The target is a YfbU family protein from Xanthomonadaceae.

Target sequence: MNDTDYLRLIAAMVADIHKQTVTDGDVNSKLVSAALWNQEDWAIRWEHNYLFPDAENPPHVKYVVSVLGMWTTIEDSYGLLSEAEQSKVAAEAKFNSGKKPEFHGFDGNEEAEYSSVARMLIEHLKRFETFKERYMNTHSPTTERYTRMLEVYKPINSARSNNPHNGLSAEELIEILNAPYKR

Starting minibinder: MRRYGRLKQNRRGRYYFEDDEDLTDDELDYITKVAKEYMDKNGIAGPNELDDDDLEAIRRRLR

Predicted starting complex, target first:
Amino acid sequence: MNDTDYLRLIAAMVADIHKQTVTDGDVNSKLVSAALWNQEDWAIRWEHNYLFPDAENPPHVKYVVSVLGMWTTIEDSYGLLSEAEQSKVAAEAKFNSGKKPEFHGFDGNEEAEYSSVARMLIEHLKRFETFKERYMNTHSPTTERYTRMLEVYKPINSARSNNPHNGLSAEELIEILNAPYKR
Amino acid sequence: MRRYGRLKQNRRGRYYFEDDEDLTDDELDYITKVAKEYMDKNGIAGPNELDDDDLEAIRRRLR
Repeated sequence: MNDTDYLRLIAAMVADIHKQTVTDGDVNSKLVSAALWNQEDWAIRWEHNYLFPDAENPPHVKYVVSVLGMWTTIEDSYGLLSEAEQSKVAAEAKFNSGKKPEFHGFDGNEEAEYSSVARMLIEHLKRFETFKERYMNTHSPTTERYTRMLEVYKPINSARSNNPHNGLSAEELIEILNAPYKR
Repeated sequence: MRRYGRLKQNRRGRYYFEDDEDLTDDELDYITKVAKEYMDKNGIAGPNELDDDDLEAIRRRLR
């Protein structure tokens, strides 16, 4: 066991003690314990940015944040559409073939790392809570599909107005949702 | 001359604008809620990634 392993063990023990003995401390020891247990140390630096001001998130964390953000926008935008526009999206988007567009997570087998990041964000960092308590296992890999959707989504999202009450149009949603099926 | 104050995180993880003064706990909680919702929808991890357009958008939502 190397020095980093001993430090992780000590941190885990201190977090357990802190949870039982400190009622209103500055450190979120429940998050620290969850991060150590799941080897999601980035979440500690995220929560306690005051202690770690120059920390960068790993690329796979940035990816999951982007995916969850895109799906938050897709679902919210769809909910703002009229019934006629919702029917148009359902009819013309191939992603969910006649159903409303919903985020179904990642592949529990081959994308477990992404699922672990999403759980940390939703359950411990209190982000993307629209997905809280949702079943999120697609039972098939998603990375190619979501990457193609993100390539279409990012320019569209950055170009739209600074008005947070305006969602994406039906045409924009269809374009994003069909990105994986374009030739 | 006029700048949007950066969004900062206090020791307890709640957000505040650095140019705000004497905020109540309720005001801090509200700013934190609104800022997190904005960052979720825009795929932004934390306050240090917000540009001036983002900060303006958040302030408009706080009214």

All structures and outcomes here are computed, with each variant judged by its predicted interface rather than by experiment.

## Variant 1: positions 39 and 40

Substituting M to D at position 39 and D to L at position 40 ranks far worse than the starting design, which is the current lead. In the binder's first helix, D40 forms a salt bridge with target R127 and a hydrogen bond to the backbone of target F128. Leucine still rests against F128 but can make neither polar bond, a likely cost. Binder D39 finds no lasting partner, and the pose shifts.

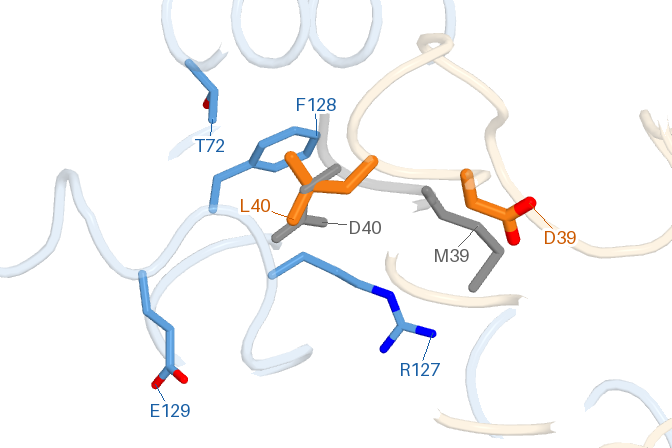
Binder D40L and M39D near target R127 and F128, with old side chains gray, new ones orange and target residues blue. Here and below, any dashes link polar atoms that lie close in one sampled model; some don't hold up in repeat predictions, and the text doesn't count them.

## Variant 2: positions 40 and 56

With D to Q at position 40 and E to D at position 56, predicted affinity falls sharply. The complex cannot be modelled reliably, so its contacts are unknown. Binder E56, in the second helix, has no stable target contact in the lead, so suspicion falls on the charge removed beside target R127.

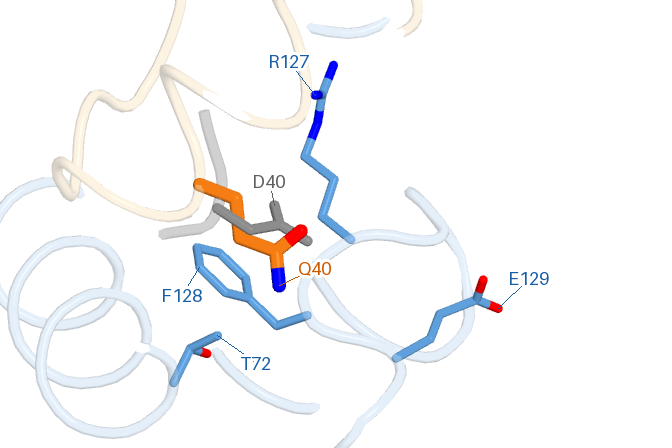
Binder D40Q with target T72, R127, F128 and E129.

## Variant 3: positions 9 and 57

The pairing of Q to F at position 9 and A to V at position 57 is inferior by the score. On the binder's first strand, F9 keeps the contact with target N49 but lacks the amide that bonds to the backbone of target E47. Binder V57 newly reaches target P164 from the second helix, apparently too little to compensate.

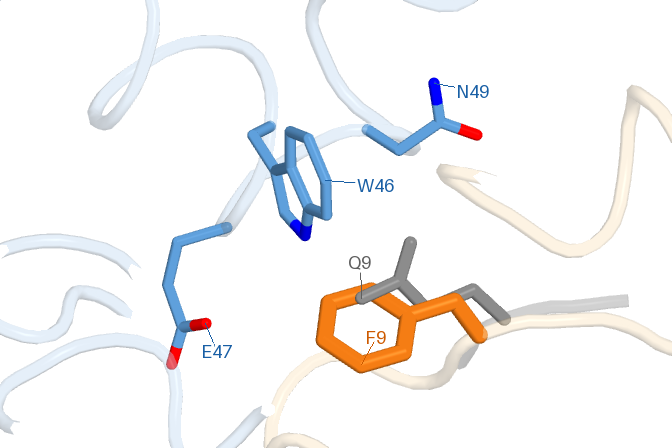
Binder Q9F with target W46, E47 and N49.

## Variant 4: positions 11, 45 and 57

This variant, with R to K at position 11, A to M at position 45 and A to S at position 57, comes out behind in the prediction. Binder K11, in the loop after the first strand, keeps the salt bridge to target D26 but loses target Y50. In the loop between the binder's helices, M45 extends beyond target W46 to N57, V61, K62 and V65, while binder S57 only grazes target S161. Broader contact at one site does not ensure a better design.

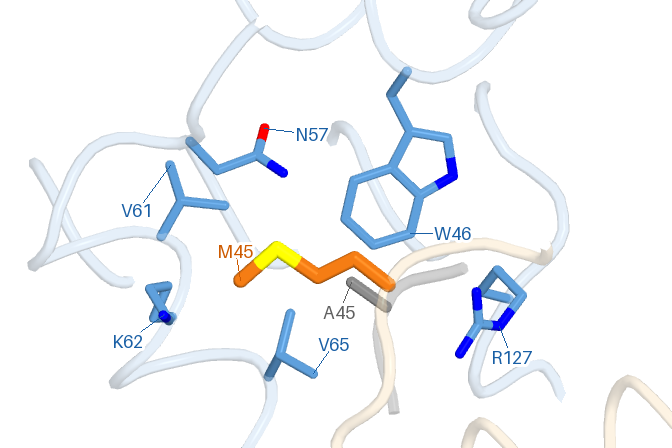
Binder A45M with target W46, N57, V61, K62 and V65.

## Variant 5: positions 36, 40 and 61

Changing K to V at position 36, D to G at position 40 and R to A at position 61 ranks worse. Binder V36, in the first helix, still touches target R127, but glycine has no side chain to bond with R127 or F128. Binder A61, in the second helix, loses most of its contact with target P164. Either loss could contribute.

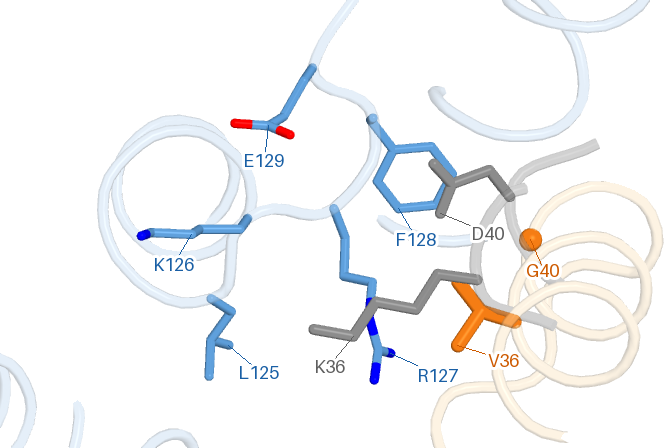
Binder D40G and K36V beside target residues L125 to E129.

## Variant 6: positions 12, 40 and 41

Predicted affinity falls with R to N at position 12, D to W at position 40 and K to E at position 41. The binder's short, neutral N12 gives up the salt bridges that R12 makes from its loop to target D24 and D26. Binder W40 lies against target W46, L125 and R127, but the binder adopts a different pose, and E41 loses its backbone bonds to target T73 and Y153. Bulk seems a poor replacement for these polar links.

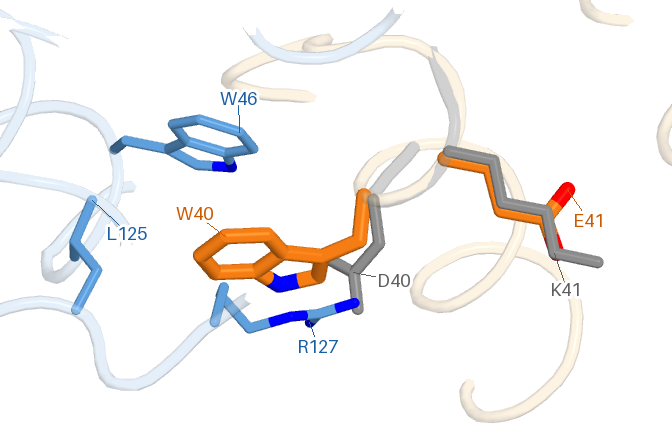
Binder D40W and K41E with target W46, L125 and R127, the old binder laid onto the new pose.

## Variant 7: positions 42, 57 and 61

The combination of N to F at position 42, A to F at position 57 and R to K at position 61 ranks better and becomes the current lead. Binder N42, in the first helix, only brushes target N157, whereas F42 settles against target R160 and P164. Binder F57 meets target P164 and H165, while K61 lets go of P164. Aromatic rings stack well against proline, so the phenylalanines plausibly supply the gain, though neither is tested alone.

Elsewhere, binder Q9, R11 and K36 gain hydrogen bonds to target W46, H48 and L125, respectively.

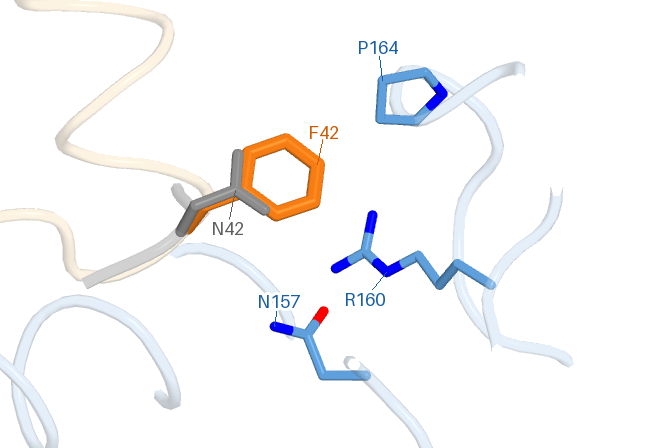
Binder N42F with target N157, R160 and P164.

## Variant 8: positions 36 and 57

With K to Q at position 36 and F to L at position 57, the design is inferior by the score to the new lead. Binder Q36 stays against target R127 but loses the bond to the backbone of target L125. Binder L57 keeps target P164 and loses H165. The result cannot be assigned to either loss.

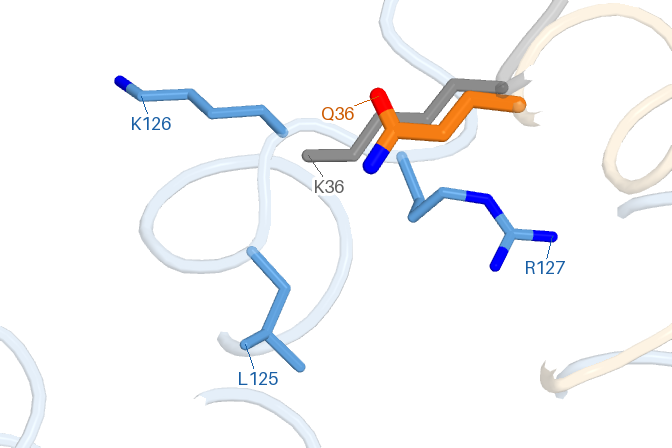
Binder K36Q with target L125, K126 and R127.

## Variant 9: positions 11, 12 and 45

Substituting R to H at position 11, R to I at position 12 and A to I at position 45 comes out far behind in the prediction. Binder H11 hydrogen-bonds to target D26 and retains Y50, but loses the backbone bond to target H48. Binder I12 touches D26 yet forfeits both salt bridges and the bond to the backbone of target D24. Stripping charge from this loop probably outweighs the contacts that binder I45 adds with target K62 and V65.

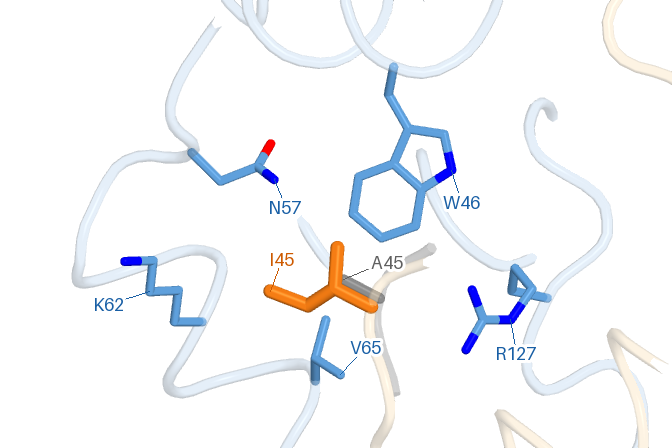
Binder A45I with target W46, K62, V65 and R127.

## Variant 10: positions 41 and 57

Predicted affinity drops with K to R at position 41 and F to Y at position 57. Binder R41 keeps its backbone bond to target T73 but brings positive charge close to target R160. Binder Y57 preserves the ring's contacts and adds a hydrogen bond to target H165, which leaves repulsion at position 41 as the likelier explanation.

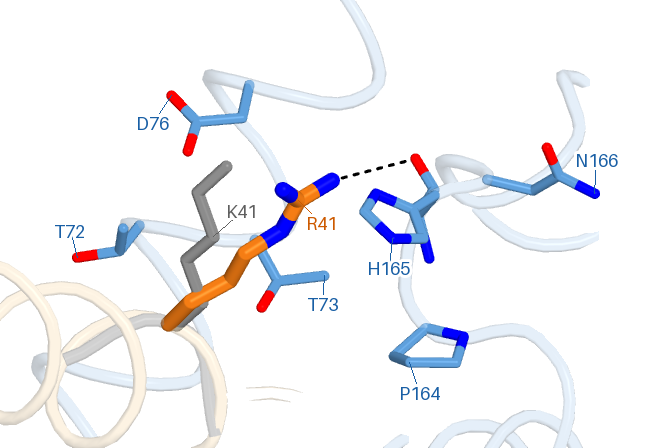
Binder K41R with target T73, D76 and P164.

## Variant 11: positions 36, 45 and 57

The trio of K to R at position 36, A to I at position 45 and F to M at position 57 ranks about level with the current lead, which stays. Binder R36 trades the bond to target L125 for contact with the like-charged K126, and binder M57 keeps target P164 but not H165. Binder I45 again reaches target K62 and V65, perhaps offsetting these losses. Its tolerance here suggests that the loop substitutions at 11 and 12 drive the decline in variant 9.

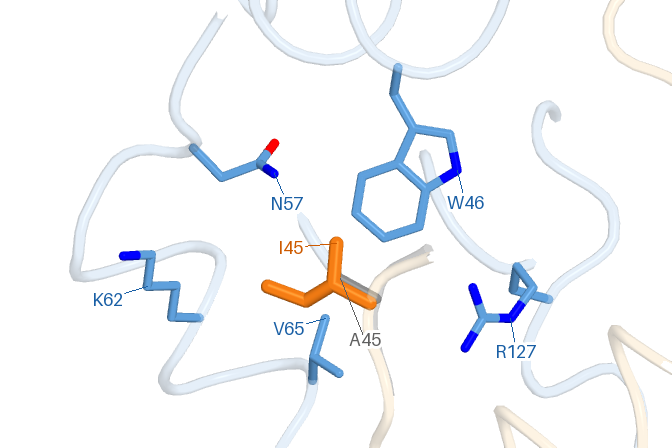
Binder A45I with target W46, N57, K62 and V65.

## Variant 12: positions 11, 13 and 48

Changing R to F at position 11, G to R at position 13 and N to Y at position 48 ranks far worse. Binder F11 meets target N49 and Y50 but loses D26 and H48. Binder R13, on the second strand, finds no lasting partner, while Y48, between the helices, touches target N49 and P53. The pose shifts and the unchanged binder R12 loses its bonds to target D24, so the damage may spread beyond the substituted sites.

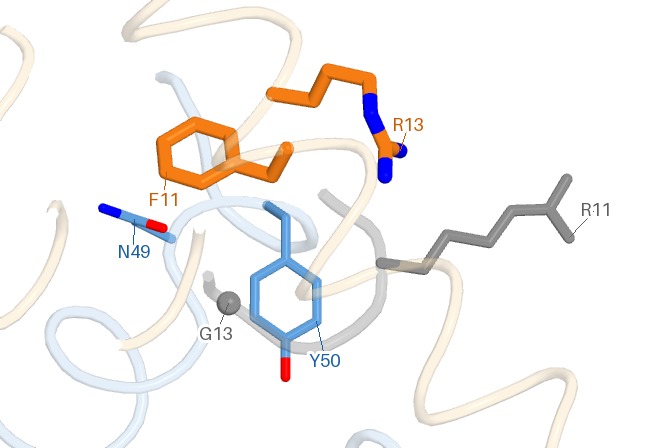
Binder R11F and G13R with target N49 and Y50, the old binder laid onto the new pose.

## Variant 13: positions 12, 36 and 42

This variant, with R to E at position 12, K to I at position 36 and F to N at position 42, is inferior by the score. Binder E12 disengages, as expected of an acid facing target D24 and D26. Binder I36 cannot bond to target L125, and N42 surrenders target R160 and P164. A new salt bridge from binder K41 to target D76 is apparently insufficient compensation.

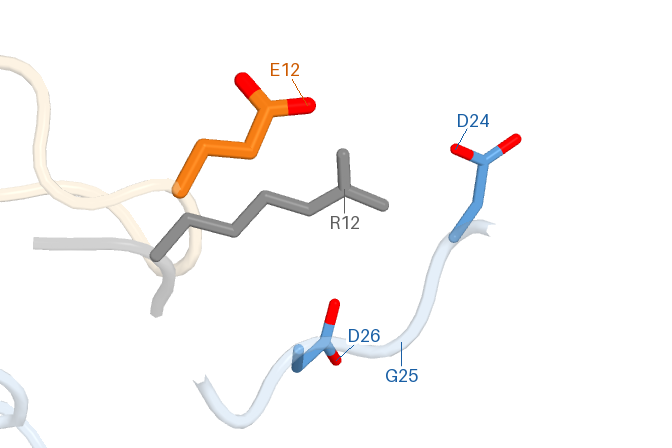
Binder R12E with target D24, G25 and D26.

## Variant 14: positions 12 and 43

With R to Y at position 12 and G to P at position 43, predicted affinity falls steeply. Binder Y12 only skims target G25 and D26, leaving no salt bridge. Binder P43, just after the first helix, gains contact with target V65, G69 and F128, but neighboring F42 loses target R160. The missing charge and a stiffer backbone may both contribute.

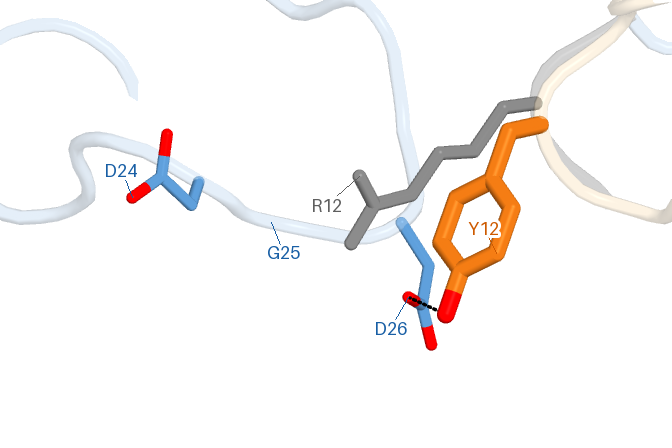
Binder R12Y with target D24, G25 and D26.

## Variant 15: positions 40 and 45

Substituting D to E at position 40 and A to S at position 45 comes out far behind in the prediction. The model gives no trustworthy placement, so no contacts explain the result. Glutamate keeps the charge but is longer, which may spoil the fit to target R127 and F128. Serine also puts a polar group where alanine meets target W46.

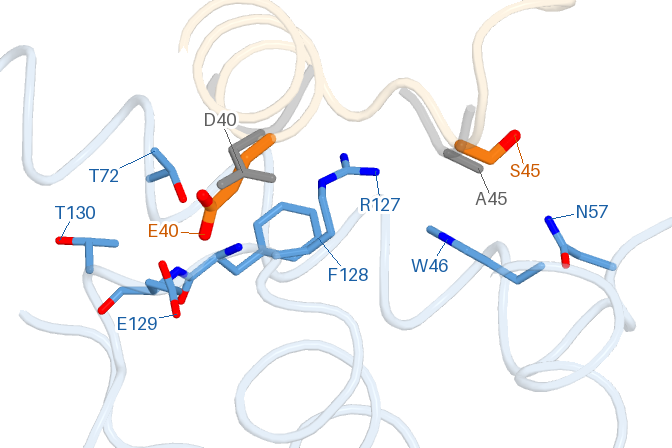
Binder D40E and A45S with target W46, R127 and F128, the variant laid onto the earlier design's pose.

## Variant 16: positions 9, 12 and 42

The combination of Q to M at position 9, R to K at position 12 and F to N at position 42 ranks worse. Binder K12 preserves both salt bridges and the backbone bond to target D24, so the other substitutions look more responsible. Binder M9 touches target N49 but cannot bond to the backbone of W46, and binder N42 again gives up target R160 and P164.

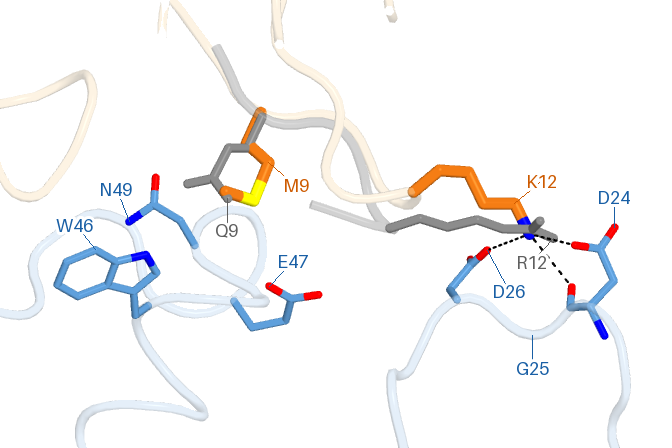
Binder R12K and Q9M with target D24, D26, W46 and N49.

## Variant 17: positions 41 and 45

Predicted affinity rises with K to H at position 41 and A to V at position 45, and both substitutions are kept. Binder H41 retains the backbone bond to target T73, adds hydrogen bonds to target D76 and R160, and rests against P164. A largely neutral ring that can donate and accept hydrogen bonds plausibly suits this mix of charges. Binder V45 adds target V65 to its contact with W46, and binder Y38 and F42 now reach target N162. The two substitutions' shares of the gain are not separated.

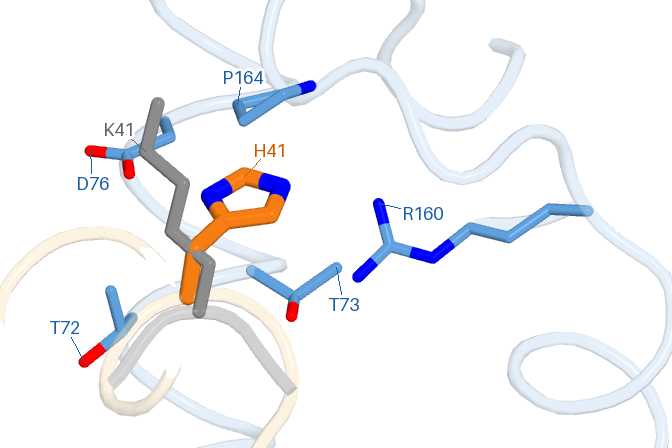
Binder K41H with target T73, D76, R160 and P164.

## What the target favors

Variant 17 is the best design overall and ranks far better than the start, with a confidently predicted interface. It carries H41, F42, V45, F57 and K61.

Final sequence: MRRYGRLKQNRRGRYYFEDDEDLTDDELDYITKVAKEYMDHFGIVGPNELDDDDLEFIRRKLR

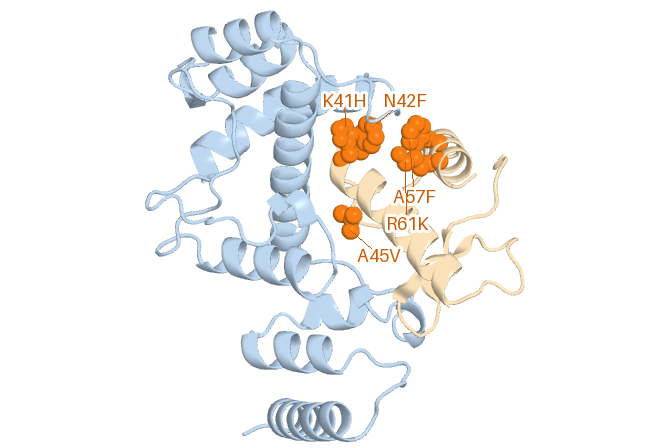
The final complex, with the target pale blue, the binder pale orange and side chains that differ from the start as orange spheres.

Because substitutions are always tested together, each preference is an inference. The predictions favor aspartate at binder position 40, bonded to target R127 and F128, and positive charge at 12, facing target D24 and D26. Every variant that replaces either residue ranks lower, although lysine at 12 preserves the salt bridges. Binder Q9, R11 and K36 supply supporting hydrogen bonds to target W46 and E47, H48, and L125, respectively.

Around target P164, the predictions favor rings: phenylalanine at binder positions 42 and 57, and histidine at 41, which also links target D76 and R160. At binder position 45 they favor a compact hydrophobic side chain against target W46 and V65, with valine preferred and isoleucine apparently tolerated.

They argue against neutral or acidic residues at binder position 12, arginine at 41 beside target R160, and trading the polar bonds at 9, 11 or 40 for hydrophobic bulk.